The target is a CUE domain-containing protein from Micromonosporaceae, possibly just one domain of it. The site is a loop and the helical surface on either side of it.

Target sequence: MNRSVTDDAEAESQVPDAEDGALIEILSVLRQHFPEVDDATVVEHVNDIHKRYAAAPVRDFVPLLVEREARATLTRLTGETVPAPDQRAE

Starting minibinder, 88 residues: SPFSKKILKEAAKTFVKLLKKNLGAKPSEAPEYFLDEENFDAQNIAESAVLAVLMKHGMDLYYYFDSLMAELKANIPELVAEVIEELQ

Predicted starting complex, target first:
Amino acid sequence: MNRSVTDDAEAESQVPDAEDGALIEILSVLRQHFPEVDDATVVEHVNDIHKRYAAAPVRDFVPLLVEREARATLTRLTGETVPAPDQRAE
Amino acid sequence: SPFSKKILKEAAKTFVKLLKKNLGAKPSEAPEYFLDEENFDAQNIAESAVLAVLMKHGMDLYYYFDSLMAELKANIPELVAEVIEELQ
Repeated sequence: MNRSVTDDAEAESQVPDAEDGALIEILSVLRQHFPEVDDATVVEHVNDIHKRYAAAPVRDFVPLLVEREARATLTRLTGETVPAPDQRAE
Repeated sequence: SPFSKKILKEAAKTFVKLLKKNLGAKPSEAPEYFLDEENFDAQNIAESAVLAVLMKHGMDLYYYFDSLMAELKANIPELVAEVIEELQ
């Protein structure tokens, strides 16, 4: 299977390919933004958060909810501040 | 408030539509569902509506999620009333 990003039980139950693909992208972005955090630690946090959404009735945005919580967790762990998105003149 | 009235109404409209689709709720019931923080399904739908609108407008999801949720919570009855008039 090409669903290796989470390596857990959710992959067994016909999870939509789009959800898995979105989680893979999120892991890539989080690893780039938090290079001081071990890859396995990032994966563990994302997987733990994702499991909390197992029963969510709307699936389309679960990966985005997972990313938001994971960024908050990793920011607290490392002390980094996530820059506010704005229209900088530069 | 960092959110235009258009953004707020779009989020409320998205919530109303998702609530009807997933729970069969009437638009007039939407404020009660939004404010019921103990209703997991309603809260998942509210979060989904917020993310859909932020993503559509290219707004940073991490930065704006909580503030948009809070502003909807504070204004949801008025926003839903406006949405209902527009859906007719």

Nothing here is measured: all structures and binding effects are computational predictions. Initially, the binder's third helix lies against target loop residues A56, P57, V58 and F61 and reaches L64 and L65. Its fourth helix meets target L64, L65, R68 and R71.

Round 1 tries E47R/F65H. Binder E47 and F65 both rest against target L65, and F65 also touches R68. Bottom line on the pair: much poorer predicted binding. No reliable pose emerges. Reversing a charge near an arginine and making a hydrophobic contact more polar could each hurt.

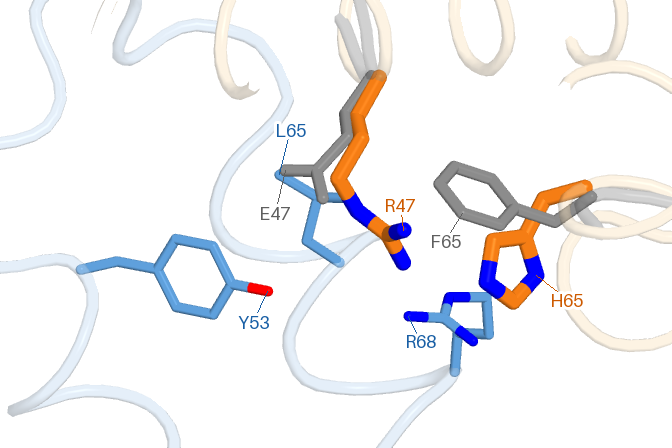
E47R/F65H overlaid on the earlier pose near target Y53, L65 and R68, with old side chains gray, new ones orange and target residues blue. Only one of the repeated predictions is pictured each time, with dashes for its possible hydrogen bonds; the description keeps to bonds found in a majority of the models.

Round 2 is Y62F/S67A. Binder Y62 leans on target R68 and R71, while S67 has no stable contact. In comparison to the running best, this binder shows a predicted gain in affinity, and both substitutions carry forward. F62 touches R71, and A67 still makes no lasting contact. Dropping the hydroxyl may suit the arginine's aliphatic stem, though this round can't separate the two changes.

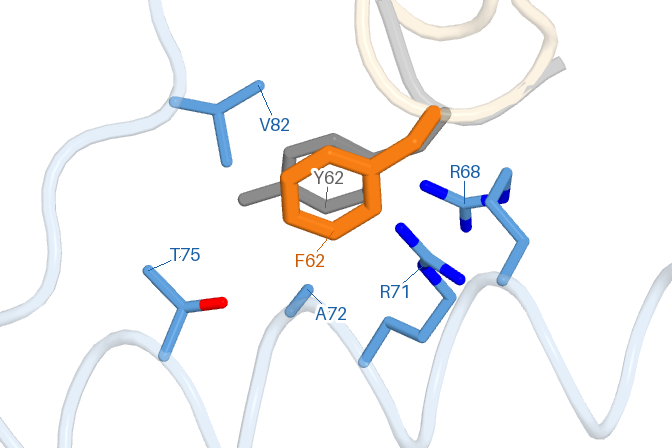
Y62F near target R68, R71 and A72.

Round 3 tests F62Y alone, restoring the hydroxyl on the ring beside target R71. When introduced into this binder, it is predicted to impair binding. Tyrosine hydrogen-bonds to target E67 and touches R68 and R71, but binder D60, Y63 and Y64 lose contacts with A84 and P85 in the target's tail. So phenylalanine itself is favored, perhaps because the hydroxyl shifts how the helix sits.

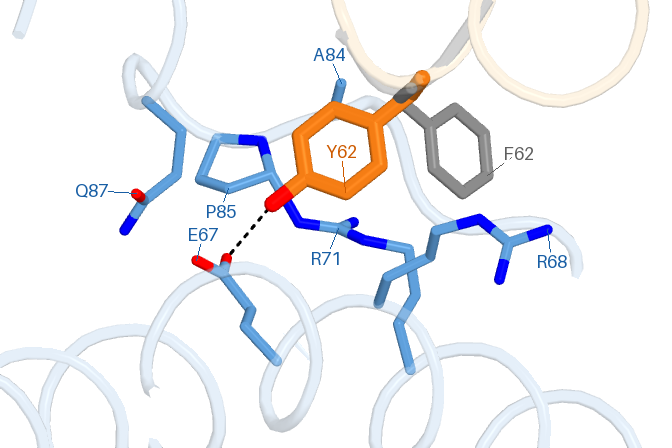
F62Y near target E67, R68 and R71, with the old binder overlaid on the new pose.

Round 4 brings P2L/N22H. Binder P2 has no regular target contact, and N22, in the first helix, only grazes target P57 and V58. The upshot is far poorer predicted binding, with no dependable pose. Such sparse contacts don't explain the drop.

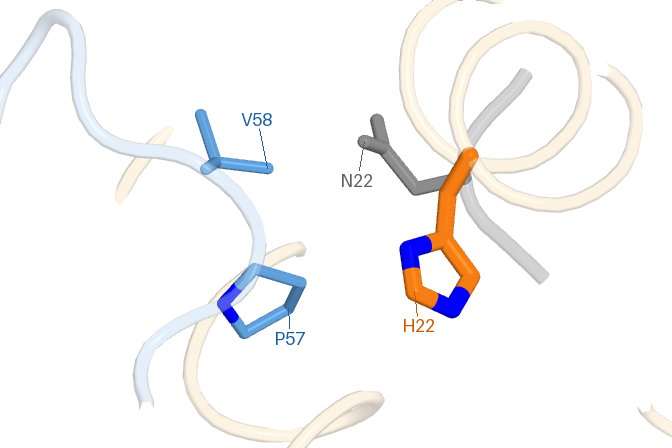
N22H beside target P57 and V58.

Round 5 is D66E, lengthening the binder acid that forms a salt bridge with target R68. Against the running best, modelled affinity is essentially unchanged, and D66 stays. Glutamate makes the same bridge, presumably because a flexible arginine can accommodate either length.

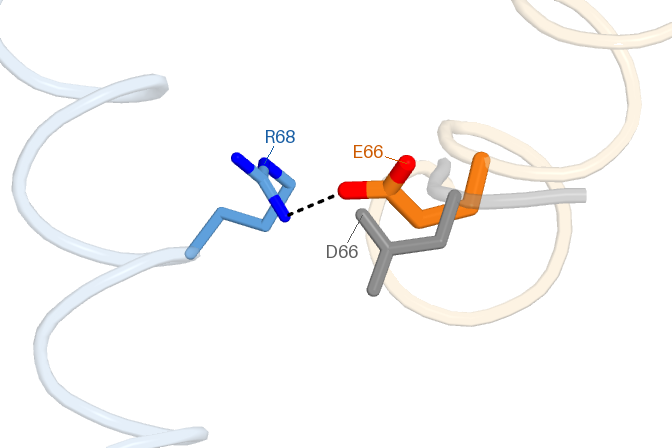
D66E beside target R68.

Round 6 combines E47M/F62Y, at binder residues touching target L65 and R71 respectively. Together they weaken predicted binding. M47 reaches target Y53 as well as L65, and Y62 hydrogen-bonds to E67 and touches P85, while binder D60 and Y63 lose tail contacts. Since F62Y is unfavorable alone, methionine's own effect remains unclear.

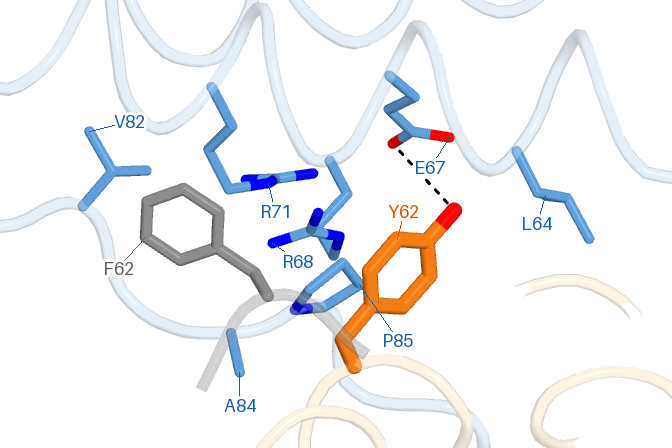
F62Y among target E67, R68, R71 and P85.

Round 7 tries F65Q, replacing the binder ring that lies against target L65 and R68. Bottom line: much poorer computed binding. The complex no longer has a trustworthy pose. A polar amide is probably a poor replacement for a flat, nonpolar surface covering a leucine and an arginine stem.

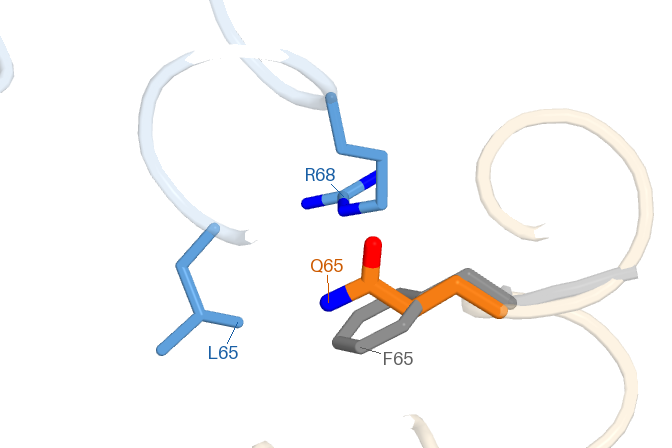
F65Q overlaid on the earlier pose beside target L65 and R68.

Round 8 is M55N. Binder M55 nestles against target F61 and L64. Compared with the running best, the variant shows a predicted loss of affinity. N55 holds no steady contact, and binder S48 also loses target F61. Asparagine is likely too short and polar for this greasy patch.

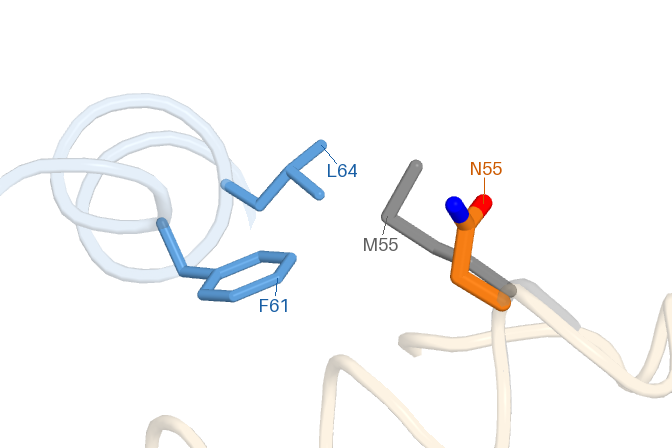
M55N near target F61 and L64.

Round 9 pairs F40W/Y63E. Binder F40 sits on target A56, and Y63 lies along tail residues P83, A84 and P85. In this binder, the substitutions are expected to impair binding. W40 merely brushes target R52, E63 finds no stable partner, and binder D60 and Y64 lose P85. Both positions give up nonpolar packing, so either could be responsible.

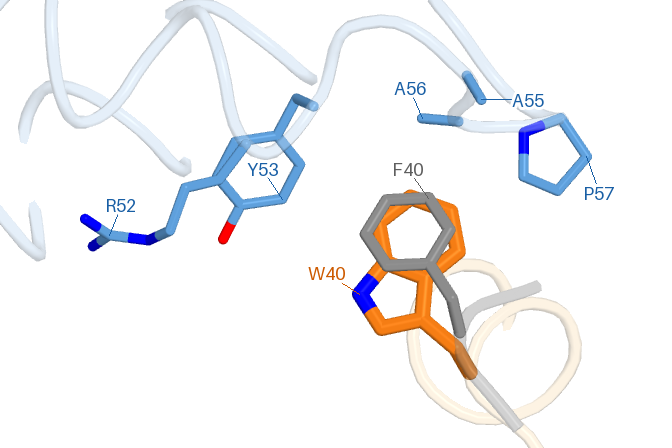
F40W near target R52, A56 and P57.

Round 10 is E47Q/D66G. Binder E47 contacts target L65, and D66 pairs with R68. The net result is poorer predicted binding. Q47 keeps its contact, but G66 has none. Binder N22 gains target P57, while D60 and Y63 lose tail contacts. The missing salt bridge and glycine's low helix propensity are plausible causes, though neither substitution is isolated.

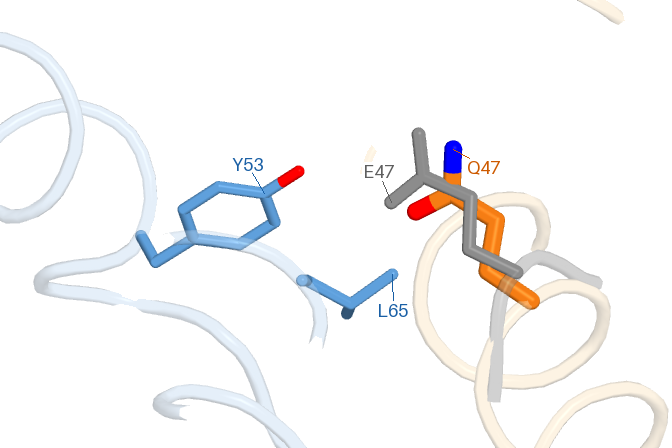
E47Q beside target Y53 and L65.

Round 11 tries F62K, again at the binder ring against target R71. Relative to the running best, computed affinity falls. Lysine puts a positive charge close to R71, and the binder loses contacts from L51 to target L64, D60 to P85 and Y63 to A84. Repulsion plus the loss of the ring is the likely reason.

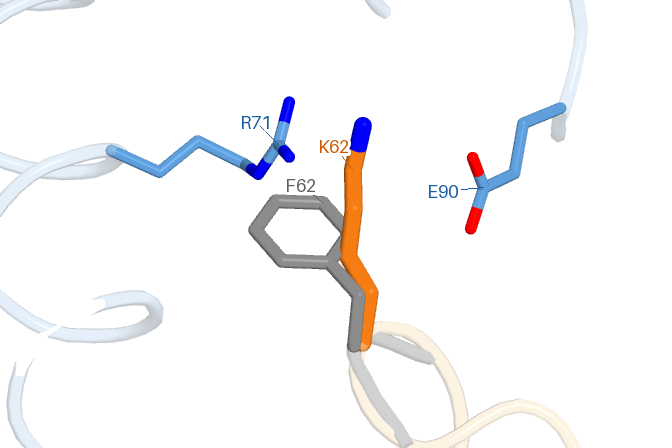
F62K near target R71 and E90, with the old binder overlaid on the new pose.

Round 12 is Y64I. Binder Y64 rests on target P85. Introducing isoleucine severely impairs predicted binding and leaves no credible pose. The P85 contact alone doesn't explain this, since rounds 3 and 9 lose it at less cost. A beta-branched side chain may disturb the binder's own helix or packing.

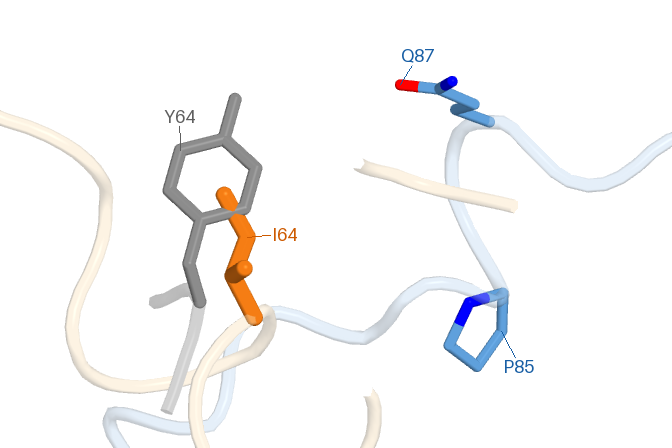
Y64I near target P85 and Q87.

Round 13 tests D66F at the binder's salt bridge to target R68. Bottom line on D66F: far poorer modelled binding. No convincing pose remains. Phenylalanine can't form the bridge, and because the glycine-containing variant suffers less, its bulk may add to the problem.

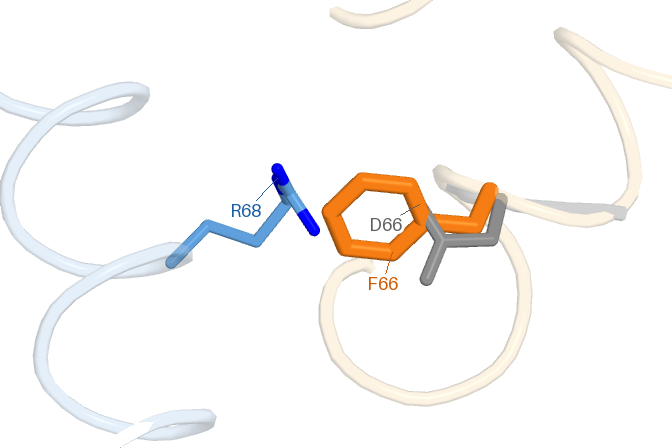
D66F overlaid on the earlier pose beside target R68.

Round 14 combines N44W/F65Y. Binder N44 touches target A56 and P57 and hydrogen-bonds to the V58 backbone, while F65 covers L65 and R68. Next to the running best, the variant shows a large predicted loss of affinity. Its pose is unresolved. Tryptophan may crowd the loop and break the hydrogen bond, or the new hydroxyl may fit badly at binder position 65.

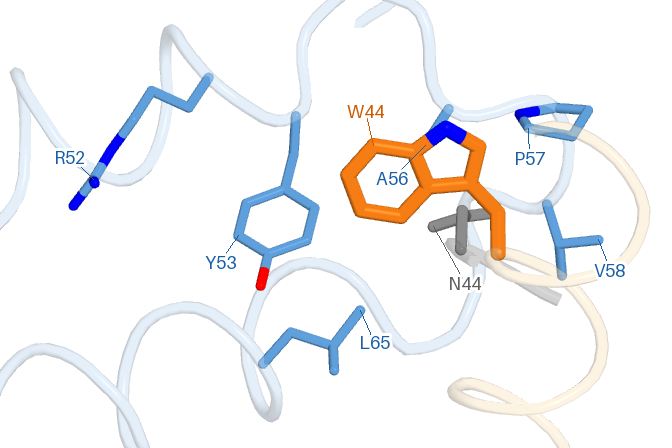
N44W near target A56, P57 and V58.

Round 15 is I45F. Binder I45 touches target P57. When introduced, phenylalanine improves predicted binding, and it joins the running best. F45 spans target P57 and V58, and binder F40 picks up A55, although L51 loses L64. The broader ring probably covers the nonpolar loop more fully.

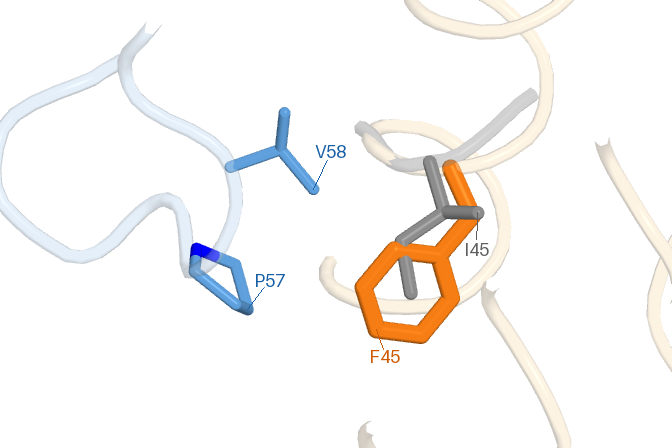
I45F beside target P57 and V58.

Round 16 tries Y63G/Y64H. Both binder tyrosines contact target P85, and Y63 also touches A84. The verdict is much poorer predicted binding, without a reliable pose. Removing one ring and making the other smaller and more polar could cost tail packing, helix stability or both.

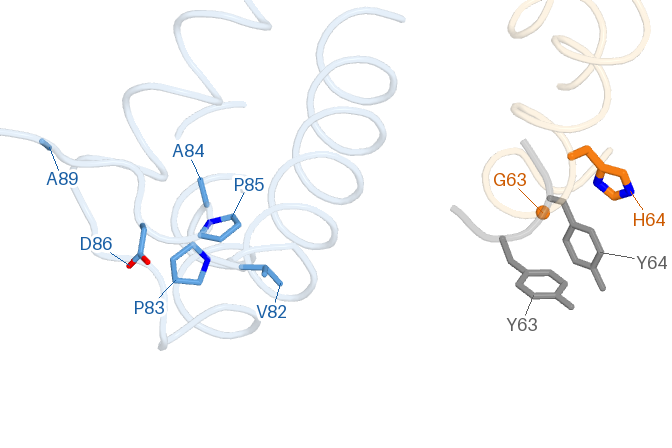
Y63G/Y64H near target P83, A84 and P85.

Round 17 is L61P. Binder L61, early in the fourth helix, lies against target L64. In comparison to the running best, the variant shows a computed gain in affinity and is kept. P61 hardly touches L64, but binder F62 now reaches it, while S48 and M55 lose target F61. The contacts don't clearly explain the gain. Proline often suits a helix's first turn and may help position F62.

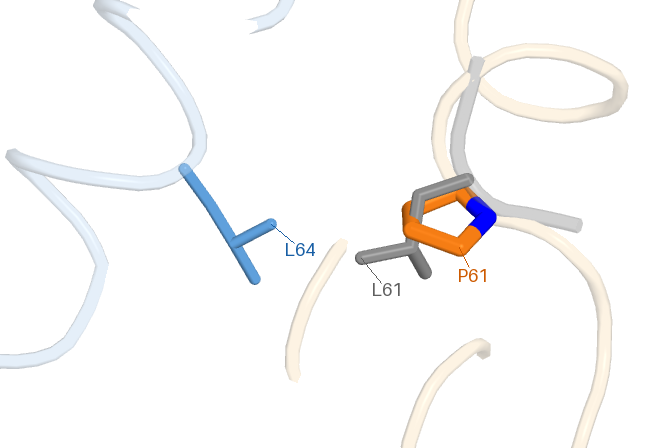
L61P beside target L64.

Round 18 pairs E47A/F62Y. Binder E47 touches target L65, and F62 now contacts L64, E67, R68 and R71. In this binder, the pair sharply impairs predicted binding. No pose can be trusted. Tyrosine is already disfavored here, and trimming E47 may compound that, but the background has also changed since round 3.

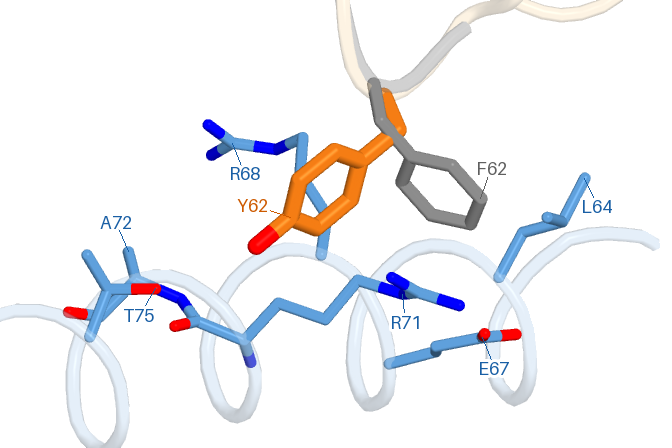
F62Y overlaid on the earlier pose near target L64, E67, R68 and R71.

The best design overall comes from round 17 and carries I45F/L61P/Y62F/S67A. It is predicted to bind far better than the start, with a confidently modelled interface.

Final sequence: SPFSKKILKEAAKTFVKLLKKNLGAKPSEAPEYFLDEENFDAQNFAESAVLAVLMKHGMDPFYYFDALMAELKANIPELVAEVIEELQ

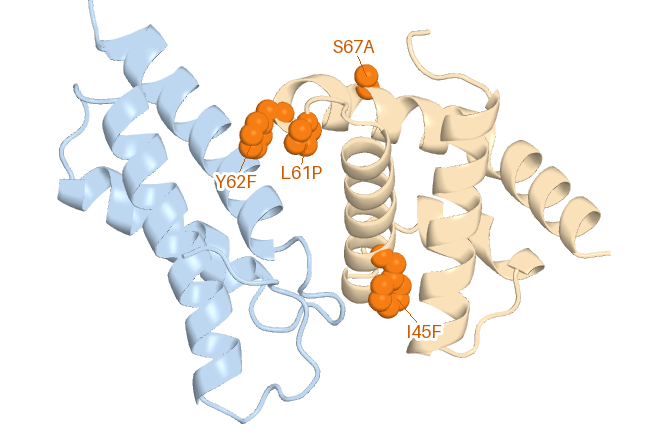
The final complex, with the target pale blue, the binder pale orange and side chains that differ from the start as orange spheres.

Taken together, the predictions favor broad nonpolar coverage with a couple of polar anchors. Along the target's A55 to V58 loop, they favor phenylalanine at binder position 45, alongside the retained F40, D41, S48 and backbone-bonding N44. Target F61, L64 and L65 are covered by binder L51, A52, M55 and F65, with E47 also against L65. Keep 55 hydrophobic and 65 a phenylalanine.

Around target R68 and R71, the predictions favor phenylalanine at binder position 62, proline just before it, and an acid of either length at 66. Binder Y63 and Y64 are worth retaining, although their tail contacts are not part of the final interface. Avoid tyrosine or lysine at 62, small or flexible polar amides at 55 and 65, isoleucine at 64 and phenylalanine at 66. Substitutions at binder positions 40, 44 and 47 appear only in pairs, so the case for leaving those alone is less certain.